Student: What surface does this antibody Fv cover on its target, ribonuclease VapC from an unclassified Candidatus Omnitrophota organism?

Tutor: A mostly helical face with adjoining loops, where hydrophobic side chains lie among charged and polar ones.

Student: The target sequence, possibly one domain of the protein, is: MTFLDTNVILRYFVWDDPVKGERARRLFARIHAGRERVMTSVLVVAEVVWVAESQYGYPKVKLIELLQRFLNTPNLEIDRKDLLLAAVNLFELQPIDFIDAYHAVLMQTLGIQQIYSYDTDFDHVAGLRRIEP

The starting binder is: VH: EVQLQESGPSLVKPSQTLSLTCSVTGDSVTSEAWSWIRKFPGNKLEYMGYITYIGRTFYHPSLKSRISITRDTSKNQHYLQLSSVTTEDTATYYCANGLLEYWGEGTLVTVSA VL: DIVLTQSPATLSVTPGDSVSLSCRASQSVLVLLHWYQQKSHESPRLLIKYASTLVSGIPSRFSGSGSGTDFTLSINSVETEDFGMYFCQQGYGSPFTFGGGTKLEIK

A model of the two together, with the target as the first chain:
């Protein structure tokens, strides 16, 4: 079991360094084939999304494609990957960012309906009530 | 407050294209995802697909070769086209929002010679 | 596709009875399971979202429970307007799918 860090994921999906990208592609080929078992965290996924958006200018459609390809990689373990997969669907269907979609799914799963937030984007999330301190 | 209304022909001949319109009031087709669902005789519901607020579409894999979902933001409408219909496409067709919270009244479409 | 199996197919009851309707998913859908009522000649009406959250305007005699693969819709003291079809729907996997329905009818 090996931990998969943000920068390897980015080289593979963004392809901004062909040498490191090719090495990452070979790693992902081994993962798909079941020759490698890897894991990562929700925090790494969040960082990948943030970097792709902020540093590489990915529009939402490309972020969704990246997330779908990455999260559906076989032999990749992520604690609460089920929440991440559900969050991608909400991210596509609602005008909110991915991190907000993840938290909305988490709150739904826990039965939590209210959020303290200054971010009015949560007003777009059905079934959640935004309040300010 | 959001209201949806389906419109289109109630009778379509086999091999033709079924075309339906969903008119939305109380919200914009660019602010949510919009879905099409159909209910077959015998009470089976099938989710057909959606168009998102950014214009991306998803189609049920069994329909992917025959279905098109589009929108016209100036008319606040979205559309379903289903080509090469057969009698097995006879159903009540509904439009709804992406999370299926509010639905149109539905329109029965019969496919027969 | 994620298959939702509803049971029983038909439930015959007298007004005032309390009932439970079952929905079982072929794989975990977390709490992304929703319940609809559909009366004759009407469109589906959302009753319960996210397994257990009662939709605003729906009577409190309706409740939902469950997570993962096993879900229940309960009606405490059935009223005459409750007769009709009940469907579960999962919003976890693509495509979204519906159960085959349970018909609630007067005995």
């Amino acid at each position: 079991m090996t931990f998969l860090d943000t920068n390897v994921i980015l080289r593979y999906f963004v392809w901004d360094d062909p040498v490191k990208g090719e090495r990452a592609r070979r790693l992902f080929a081994r993962i798909h084939a079941g020759r490698e078992r890897v894991m990562t965290s929700v925090l790494v996924v969040a960082e990948v999304v943030w970097v792709a958006e902020s540093q590489y200018g990915y529009p939402k459609v490309k972020l969704i494609e990246l997330l779908q390809r990455f999260l559906n990689t076989p032999n990749l373990e992520i604690d609460r990957k089920d929440l991440l997969l559900a969050a991608v669907n909400l991210f596509e269907l609602q005008p909110i960012d991915f991190i907000d979609a993840y938290h909305a799914v988490l709150m739904q799963t826990l039965g939590i309906q209210q959020i303290y937030s200054y971010d009015t984007d949560f007003d777009h999330v059905a079934g959640l009530r935004r309040i300010e301190p | 407050e959001v209201q949806l209304q389906e419109s289109g022909p109630s009778l379509v001949k086999p091999s033709q294209t079924l075309s339906l319109t969903c008119s939305v009031t109380g919200d914009s087709v660019t602010s949510e995802a919009w879905s099409w669902i159909r209910k077959f005789p015998g009470n089976k519901l099938e989710y057909m697909g959606y168009i998102t607020y950014i214009g991306r579409t998803f189609y049920h894999p069994s329909l992917k070769s025959r279905i098109s979902i589009t929108r016209d933001t100036s008319k606040n409408q979205h559309y379903l086209q289903l080509s090469s219909v057969t009698t097995e496409d006879t159903a009540t067709y509904y439009c709804a929002n992406g999370l299926l919270e509010y639905w149109g009244e539905g329109t029965l479409v019969t496919v027969s010679a | 596709d994620i298959v939702l199996t509803q049971s029983p197919a038909t439930l015959s009851v007298t007004p005032g009875d309390s009932v439970s309707l079952s929905c079982r998913a072929s794989q975990s859908v977390l709490v992304l399971l929703h319940w609809y009522q559909q009366k004759s000649h009407e469109s589906p009406r959302l009753l319960i979202k996210y397994a257990s959250t009662l939709v605003s305007g729906i009577p409190s005699r309706f409740s939902g429970s469950g997570s993962g693969t096993d879900f229940t819709l309960s009606i405490n003291s059935v009223e005459t307007e409750d007769f009709g079809m009940y469907f579960c729907q999962q919003g976890y996997g693509s495509p979204f799918t519906f159960g085959g329905g349970t018909k609630l009818e007067i005995k």

Tutor: Numbering is sequential along each chain. Binder residues are marked heavy or light, and unmarked ones belong to the target. All structures and outcomes here are computed predictions, untested by experiment. Each variant is compared with the template, the best design so far.

Student: Light L32, in CDR-L1, only grazes A86 and Q108. What does light L32R do to the strength of the complex?

Tutor: Nothing notable is predicted, so the template stays. The arginine hydrogen-bonds to Q108, but light L30 loses L83 and the backbone of light Y92 loses its hydrogen bond to N89. Gain and losses may cancel.

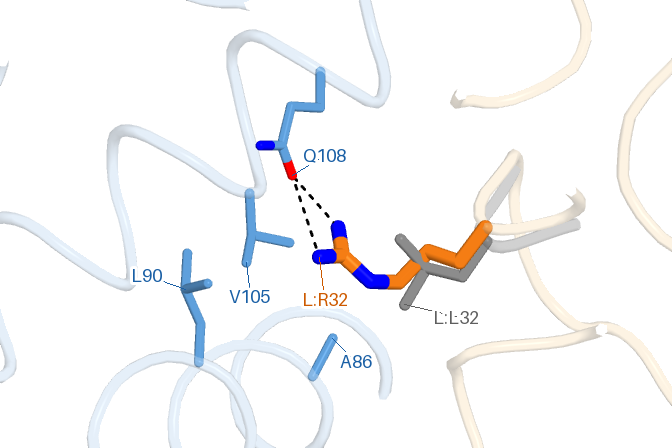
Light L32R beside A86, L90, V105 and Q108, with the old side chain gray, the new one orange and target residues blue. Dashes in these pictures mark polar contacts in a single prediction; a bond that most other predictions lack is treated as absent in the text.

Student: Light S94, in CDR-L3, brushes N89. Which direction does binding move with light S94M?

Tutor: Upward, in the prediction, and this becomes the template. Methionine still brushes N89 and also reaches L93. A longer nonpolar side chain may suit that leucine, though such faint contacts explain little.

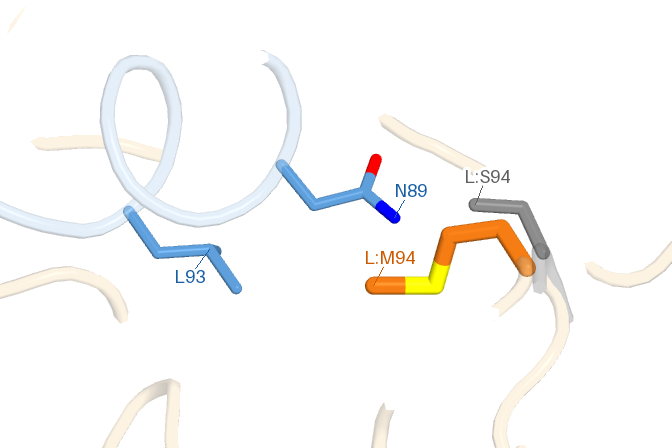
Light S94M with target N89 and L93.

Student: Suppose I introduce heavy I54L together with light L32R. Heavy I54, in CDR-H2, rests against K60 and V61, and light L32 still grazes A86 and Q108. What happens to binding?

Tutor: Predicted binding increases, and both replacements enter the template. The leucine keeps the same partners, while the arginine hydrogen-bonds to Q108 and light V31 loses its contact there. The arginine alone was neutral in the starting design, but the background has changed, so neither replacement can take the credit.

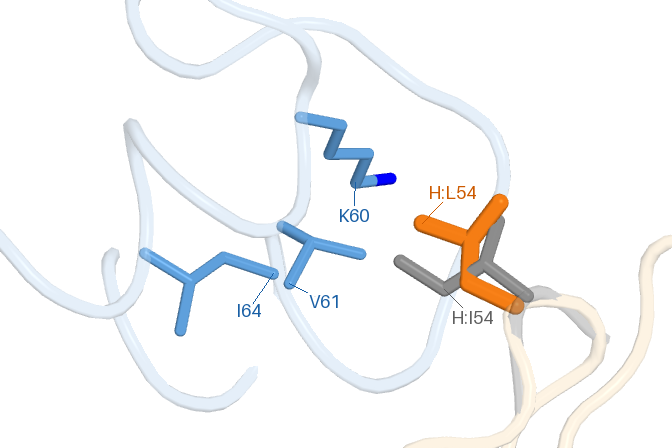
Heavy I54L with target K60, V61 and I64.

Student: Light G93, in CDR-L3, makes slight contact with N89. Is light G93D harmful or helpful?

Tutor: Harmful, according to the model, so glycine stays. Aspartate makes the same slight contact, which leaves the drop unexplained. The loop may need glycine's flexibility, or an unpaired charge may be costly here.

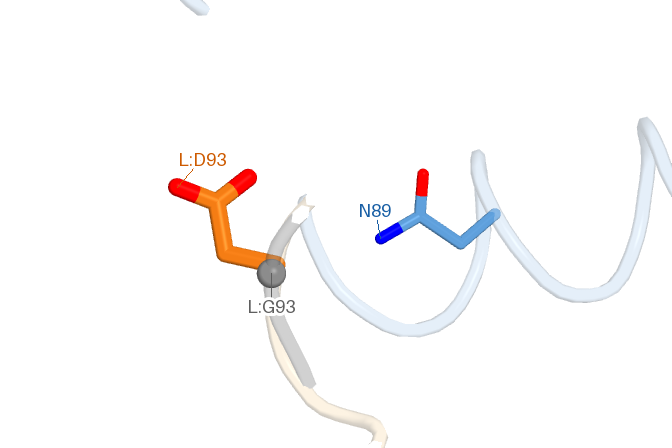
Light G93D with target N89.

Student: Light Y92, in the same loop, lies against D82 and A86, and its backbone hydrogen-bonds to N89. True or false: light Y92I would boost affinity.

Tutor: False; predicted affinity falls sharply, and the template stands. Isoleucine only skims A86 and N89, without the D82 contact or the hydrogen bond. The broad ring probably covers this helix in a way an aliphatic side chain cannot.

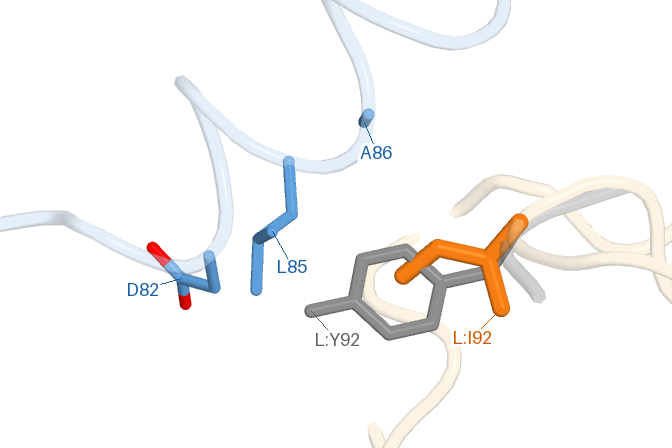
Light Y92I with target D82, L85 and A86.

Student: Light Y50, in CDR-L2, presses against Q108 and hydrogen-bonds to it. Does light Y50I do anything to binding at all?

Tutor: Yes, it is predicted to strengthen it, and it joins the template. Isoleucine keeps the packing without the hydrogen bond. Meanwhile light L30 reaches T109, light V31 regains Q108 and light T53 meets G127. A smaller nonpolar side chain may let the neighboring loops settle closer, outweighing the lost bond.

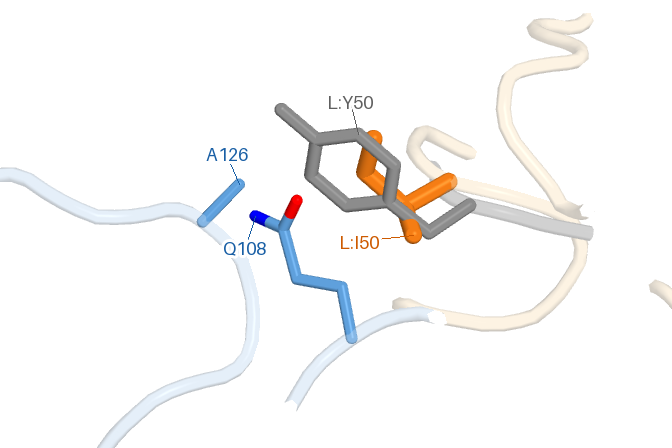
Light Y50I with target Q108 and A126.

Student: Heavy L99, in CDR-H3, contacts L93 and Q94. Light Y92 retains its contacts and now also hydrogen-bonds to the D82 backbone. What do heavy L99V and light Y92K together do to the complex?

Tutor: They weaken it greatly in the model, and neither is kept. Valine retains both partners, but lysine keeps only the backbone bond to N89. Heavy Y53 also loses K60 and P95, and light L30 loses T109. Removing the ring is the likelier cause, given light Y92I, though the valine may contribute.

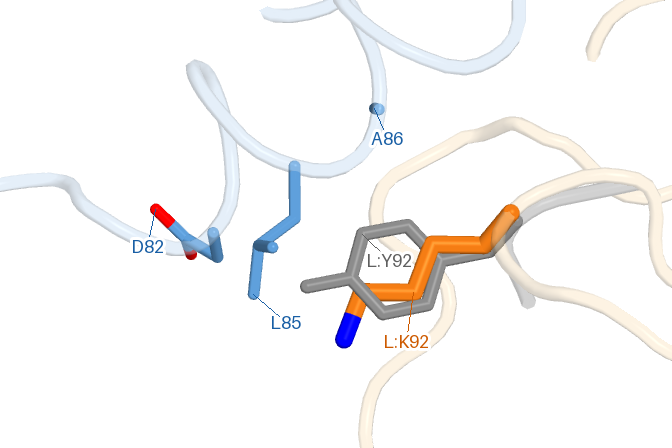
Light Y92K with target D82, L85 and A86.

Student: Heavy L54 sits against K60 and V61. Which way does binding move with heavy L54G?

Tutor: Nowhere; the prediction stays flat, and leucine remains. Glycine has no stable contact, heavy Y53 loses K60 and P95, and heavy R56 loses I64. Those losses would suggest a cost, so these particular contacts may contribute little.

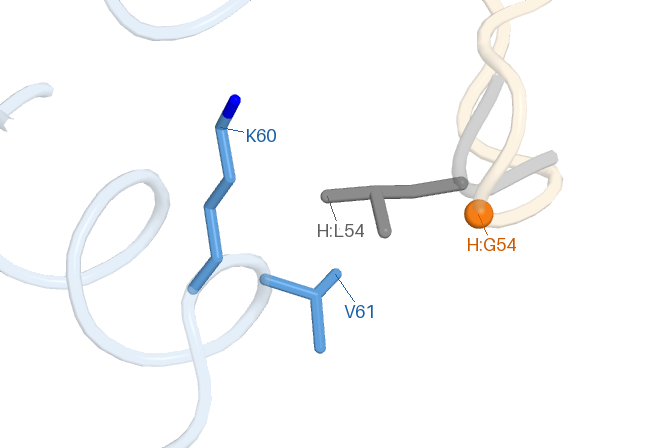
Heavy L54G with target K60 and V61.

Student: Suppose I introduce light R32G, where the arginine hydrogen-bonds to Q108. What happens?

Tutor: Predicted binding decreases, so arginine stays. Glycine makes no lasting contact, and light L30 and light T53 lose T109 and G127. Since leucine and arginine were comparable earlier, filling this space or steadying the loop may matter as much as the hydrogen bond.

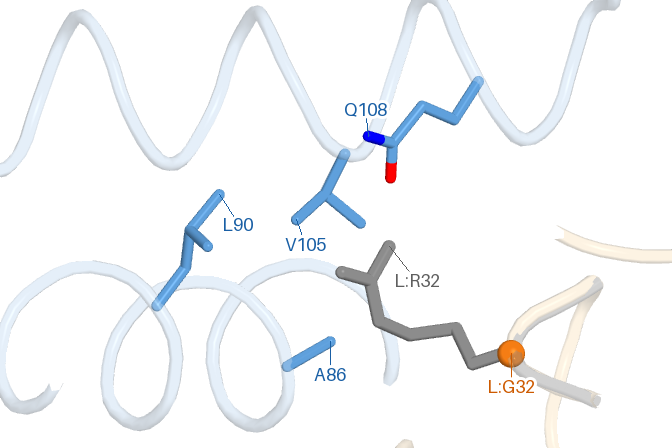
Light R32G with target A86, L90, V105 and Q108.

Student: Back at heavy L54, against K60 and V61, is heavy L54N harmful or helpful?

Tutor: Neither, in the model, and the template is unchanged. Asparagine touches V61 but not K60, and heavy Y53 and heavy R56 lose the same contacts as with glycine. The position appears tolerant of both size and polarity.

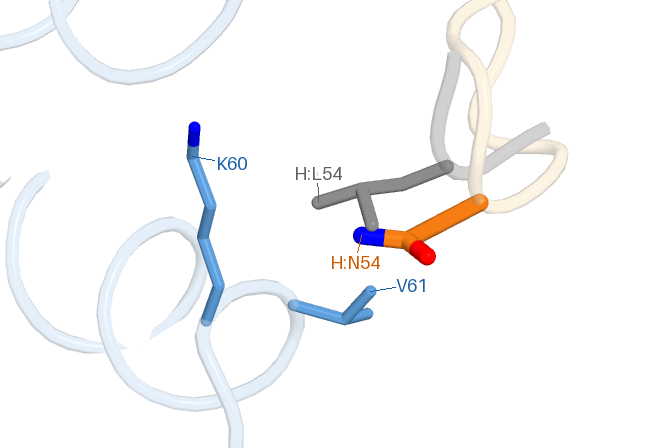
Heavy L54N with target K60 and V61.

Student: Light K49, in the framework, touches A126, and light I50 rests on Q108. True or false: light K49R with light I50D would raise affinity.

Tutor: False; computed affinity goes down, and both are dropped. Arginine keeps A126, but aspartate hardly reaches Q108, and the contacts gained with light Y50I disappear. A short, charged side chain may pack poorly there, although the two replacements are not separated.

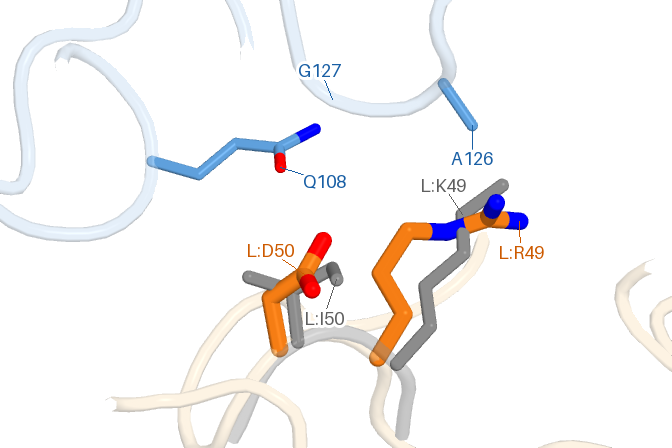
Light I50D and light K49R with target Q108, A126 and G127.

Student: Heavy S31, in CDR-H1, touches P95, and light K49 touches A126. Does heavy S31D with light K49Q do anything to binding?

Tutor: Not really; the pair is predicted to be neutral and is not carried forward. Both new residues keep their partners, while light L30 loses T109. Neither site seems demanding, unless opposite effects cancel.

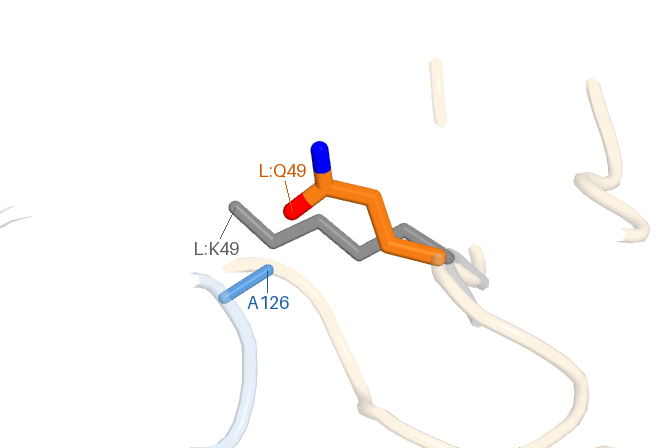
Light K49Q with target A126.

Student: What does light K49S alone, at that A126 contact, do to the strength of the complex?

Tutor: Nothing notable is predicted, so lysine stays. Serine only brushes A126, and light L30 again loses T109. Neither length nor positive charge seems necessary beside this small, uncharged residue.

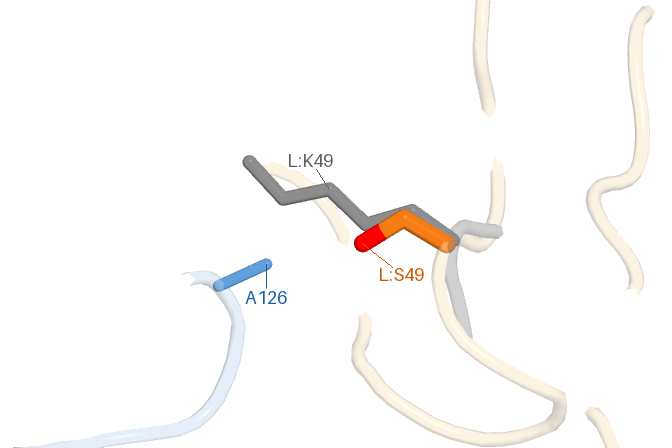
Light K49S with target A126.

Student: Heavy R56, in CDR-H2, lies along V61, I64 and E92, forms salt bridges with E65 and E92, and hydrogen-bonds to Q68. Light R32 bonds to Q108. Which direction does binding move with heavy R56N plus light R32A?

Tutor: Steeply downward in the prediction, so both arginines stay. Asparagine just grazes V61, and alanine has no consistent partner. Heavy T52, heavy L54 and heavy L99 also lose E92, V61 and L93, respectively. Arginine plausibly suits heavy position 56 because its long stem covers hydrophobic residues while its charged tip meets the glutamates. Still, light R32G was costly alone, so both replacements may contribute.

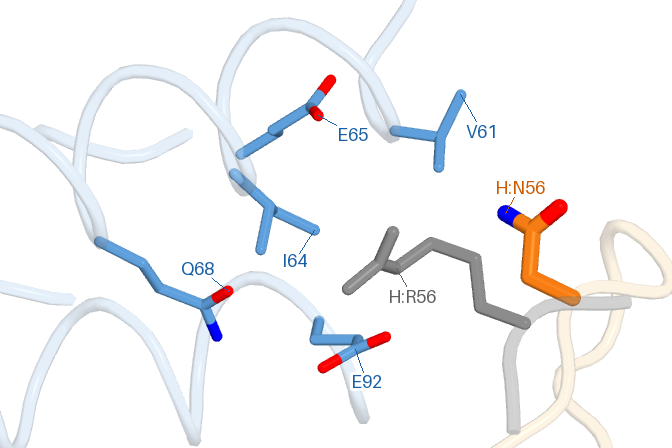
Heavy R56N with target V61, I64, E65, Q68 and E92.

Student: Suppose I introduce heavy R56Y, in that same network, with light V31T, where the CDR-L1 valine contacts Q108 and T109. What happens?

Tutor: Predicted binding decreases greatly, and the template stands. The model finds no reliable placement for the binder, so new contacts cannot be described. Tyrosine cannot supply the salt bridges, a plausible cause, but the threonine's share is unknown.

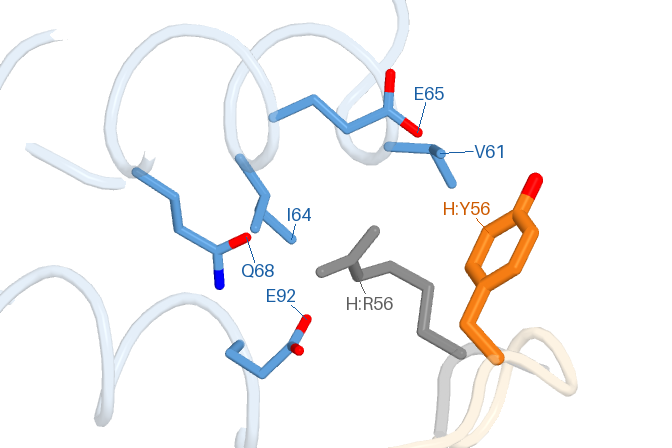
Heavy R56Y, laid onto the earlier design's pose, with target V61, I64, E65, Q68 and E92.

Student: Heavy G98, in CDR-H3, is in faint contact with L93. Is heavy G98L harmful or helpful?

Tutor: Very harmful, by the prediction, and glycine is kept. Again the binding arrangement is too uncertain to read. There may be no room for leucine, or the loop may need a backbone shape that glycine allows.

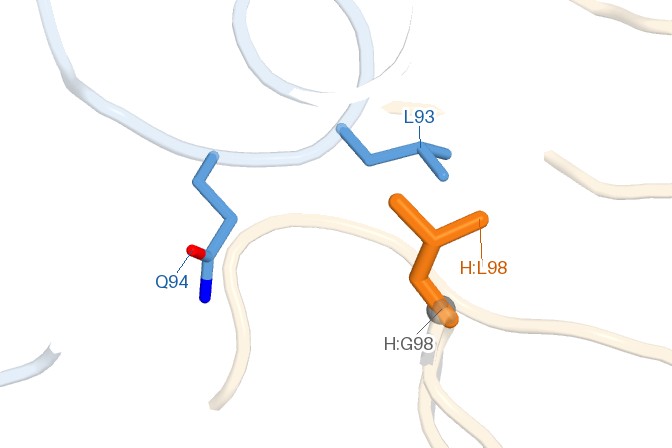
Heavy G98L, laid onto the earlier design's pose, with target L93 and Q94.

Student: Heavy A33, in CDR-H1, sits against L93. True or false: heavy A33I would boost affinity.

Tutor: False; modelled affinity drops a long way, so alanine stays. Isoleucine still contacts L93, but heavy Y53 loses P95 and heavy R56 loses its salt bridge to E65. The extra bulk probably nudges the heavy chain out of its close fit.

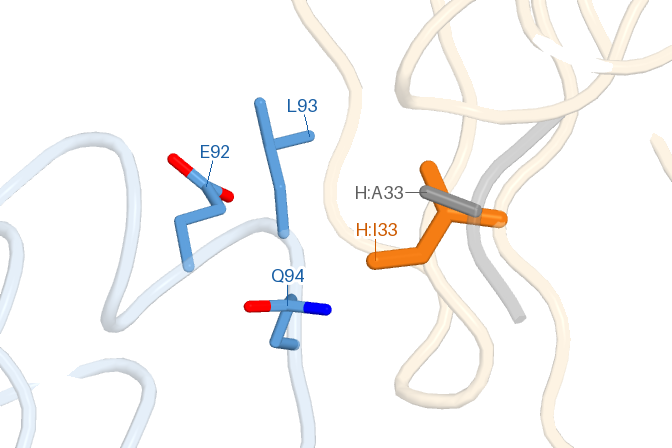
Heavy A33I with target E92, L93 and Q94.

Student: Which design comes out best overall?

Tutor: The one carrying heavy I54L, light L32R, light Y50I and light S94M. It is predicted to bind far better than the start, with a confidently modelled interface.

Its sequence is: VH: EVQLQESGPSLVKPSQTLSLTCSVTGDSVTSEAWSWIRKFPGNKLEYMGYITYLGRTFYHPSLKSRISITRDTSKNQHYLQLSSVTTEDTATYYCANGLLEYWGEGTLVTVSA VL: DIVLTQSPATLSVTPGDSVSLSCRASQSVLVRLHWYQQKSHESPRLLIKIASTLVSGIPSRFSGSGSGTDFTLSINSVETEDFGMYFCQQGYGMPFTFGGGTKLEIK

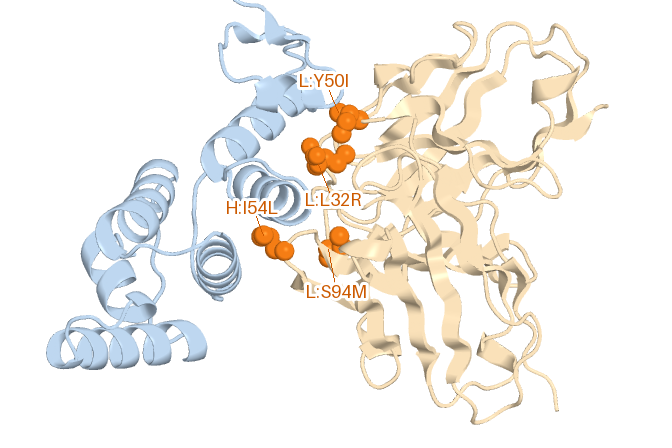
The whole final complex, with the target pale blue, the binder pale orange and side chains that differ from the start as orange spheres.

Student: So what does this target want from a binder?

Tutor: The predictions favor a close fit around L93, with small residues at heavy A33 and heavy G98. Heavy Y50, heavy L99 and light F96 also surround that leucine, though none is varied alone. They favor a long, positive side chain at heavy R56, between E65 and E92, although that evidence comes from paired replacements. Over D82 and A86, they favor the aromatic ring of light Y92, followed by glycine at light 93 and methionine at light 94. Near Q108, they favor a compact hydrophobic residue at light 50 and a substantial side chain, such as arginine, at light 32.

Heavy 54 and light 49 look tolerant. The changes to avoid, on these predictions, are added bulk at heavy 33 or 98, loss of the light Y92 ring, glycine at light 32, aspartate at light 93 and, less certainly, aspartate at light 50 or removal of the heavy R56 charge.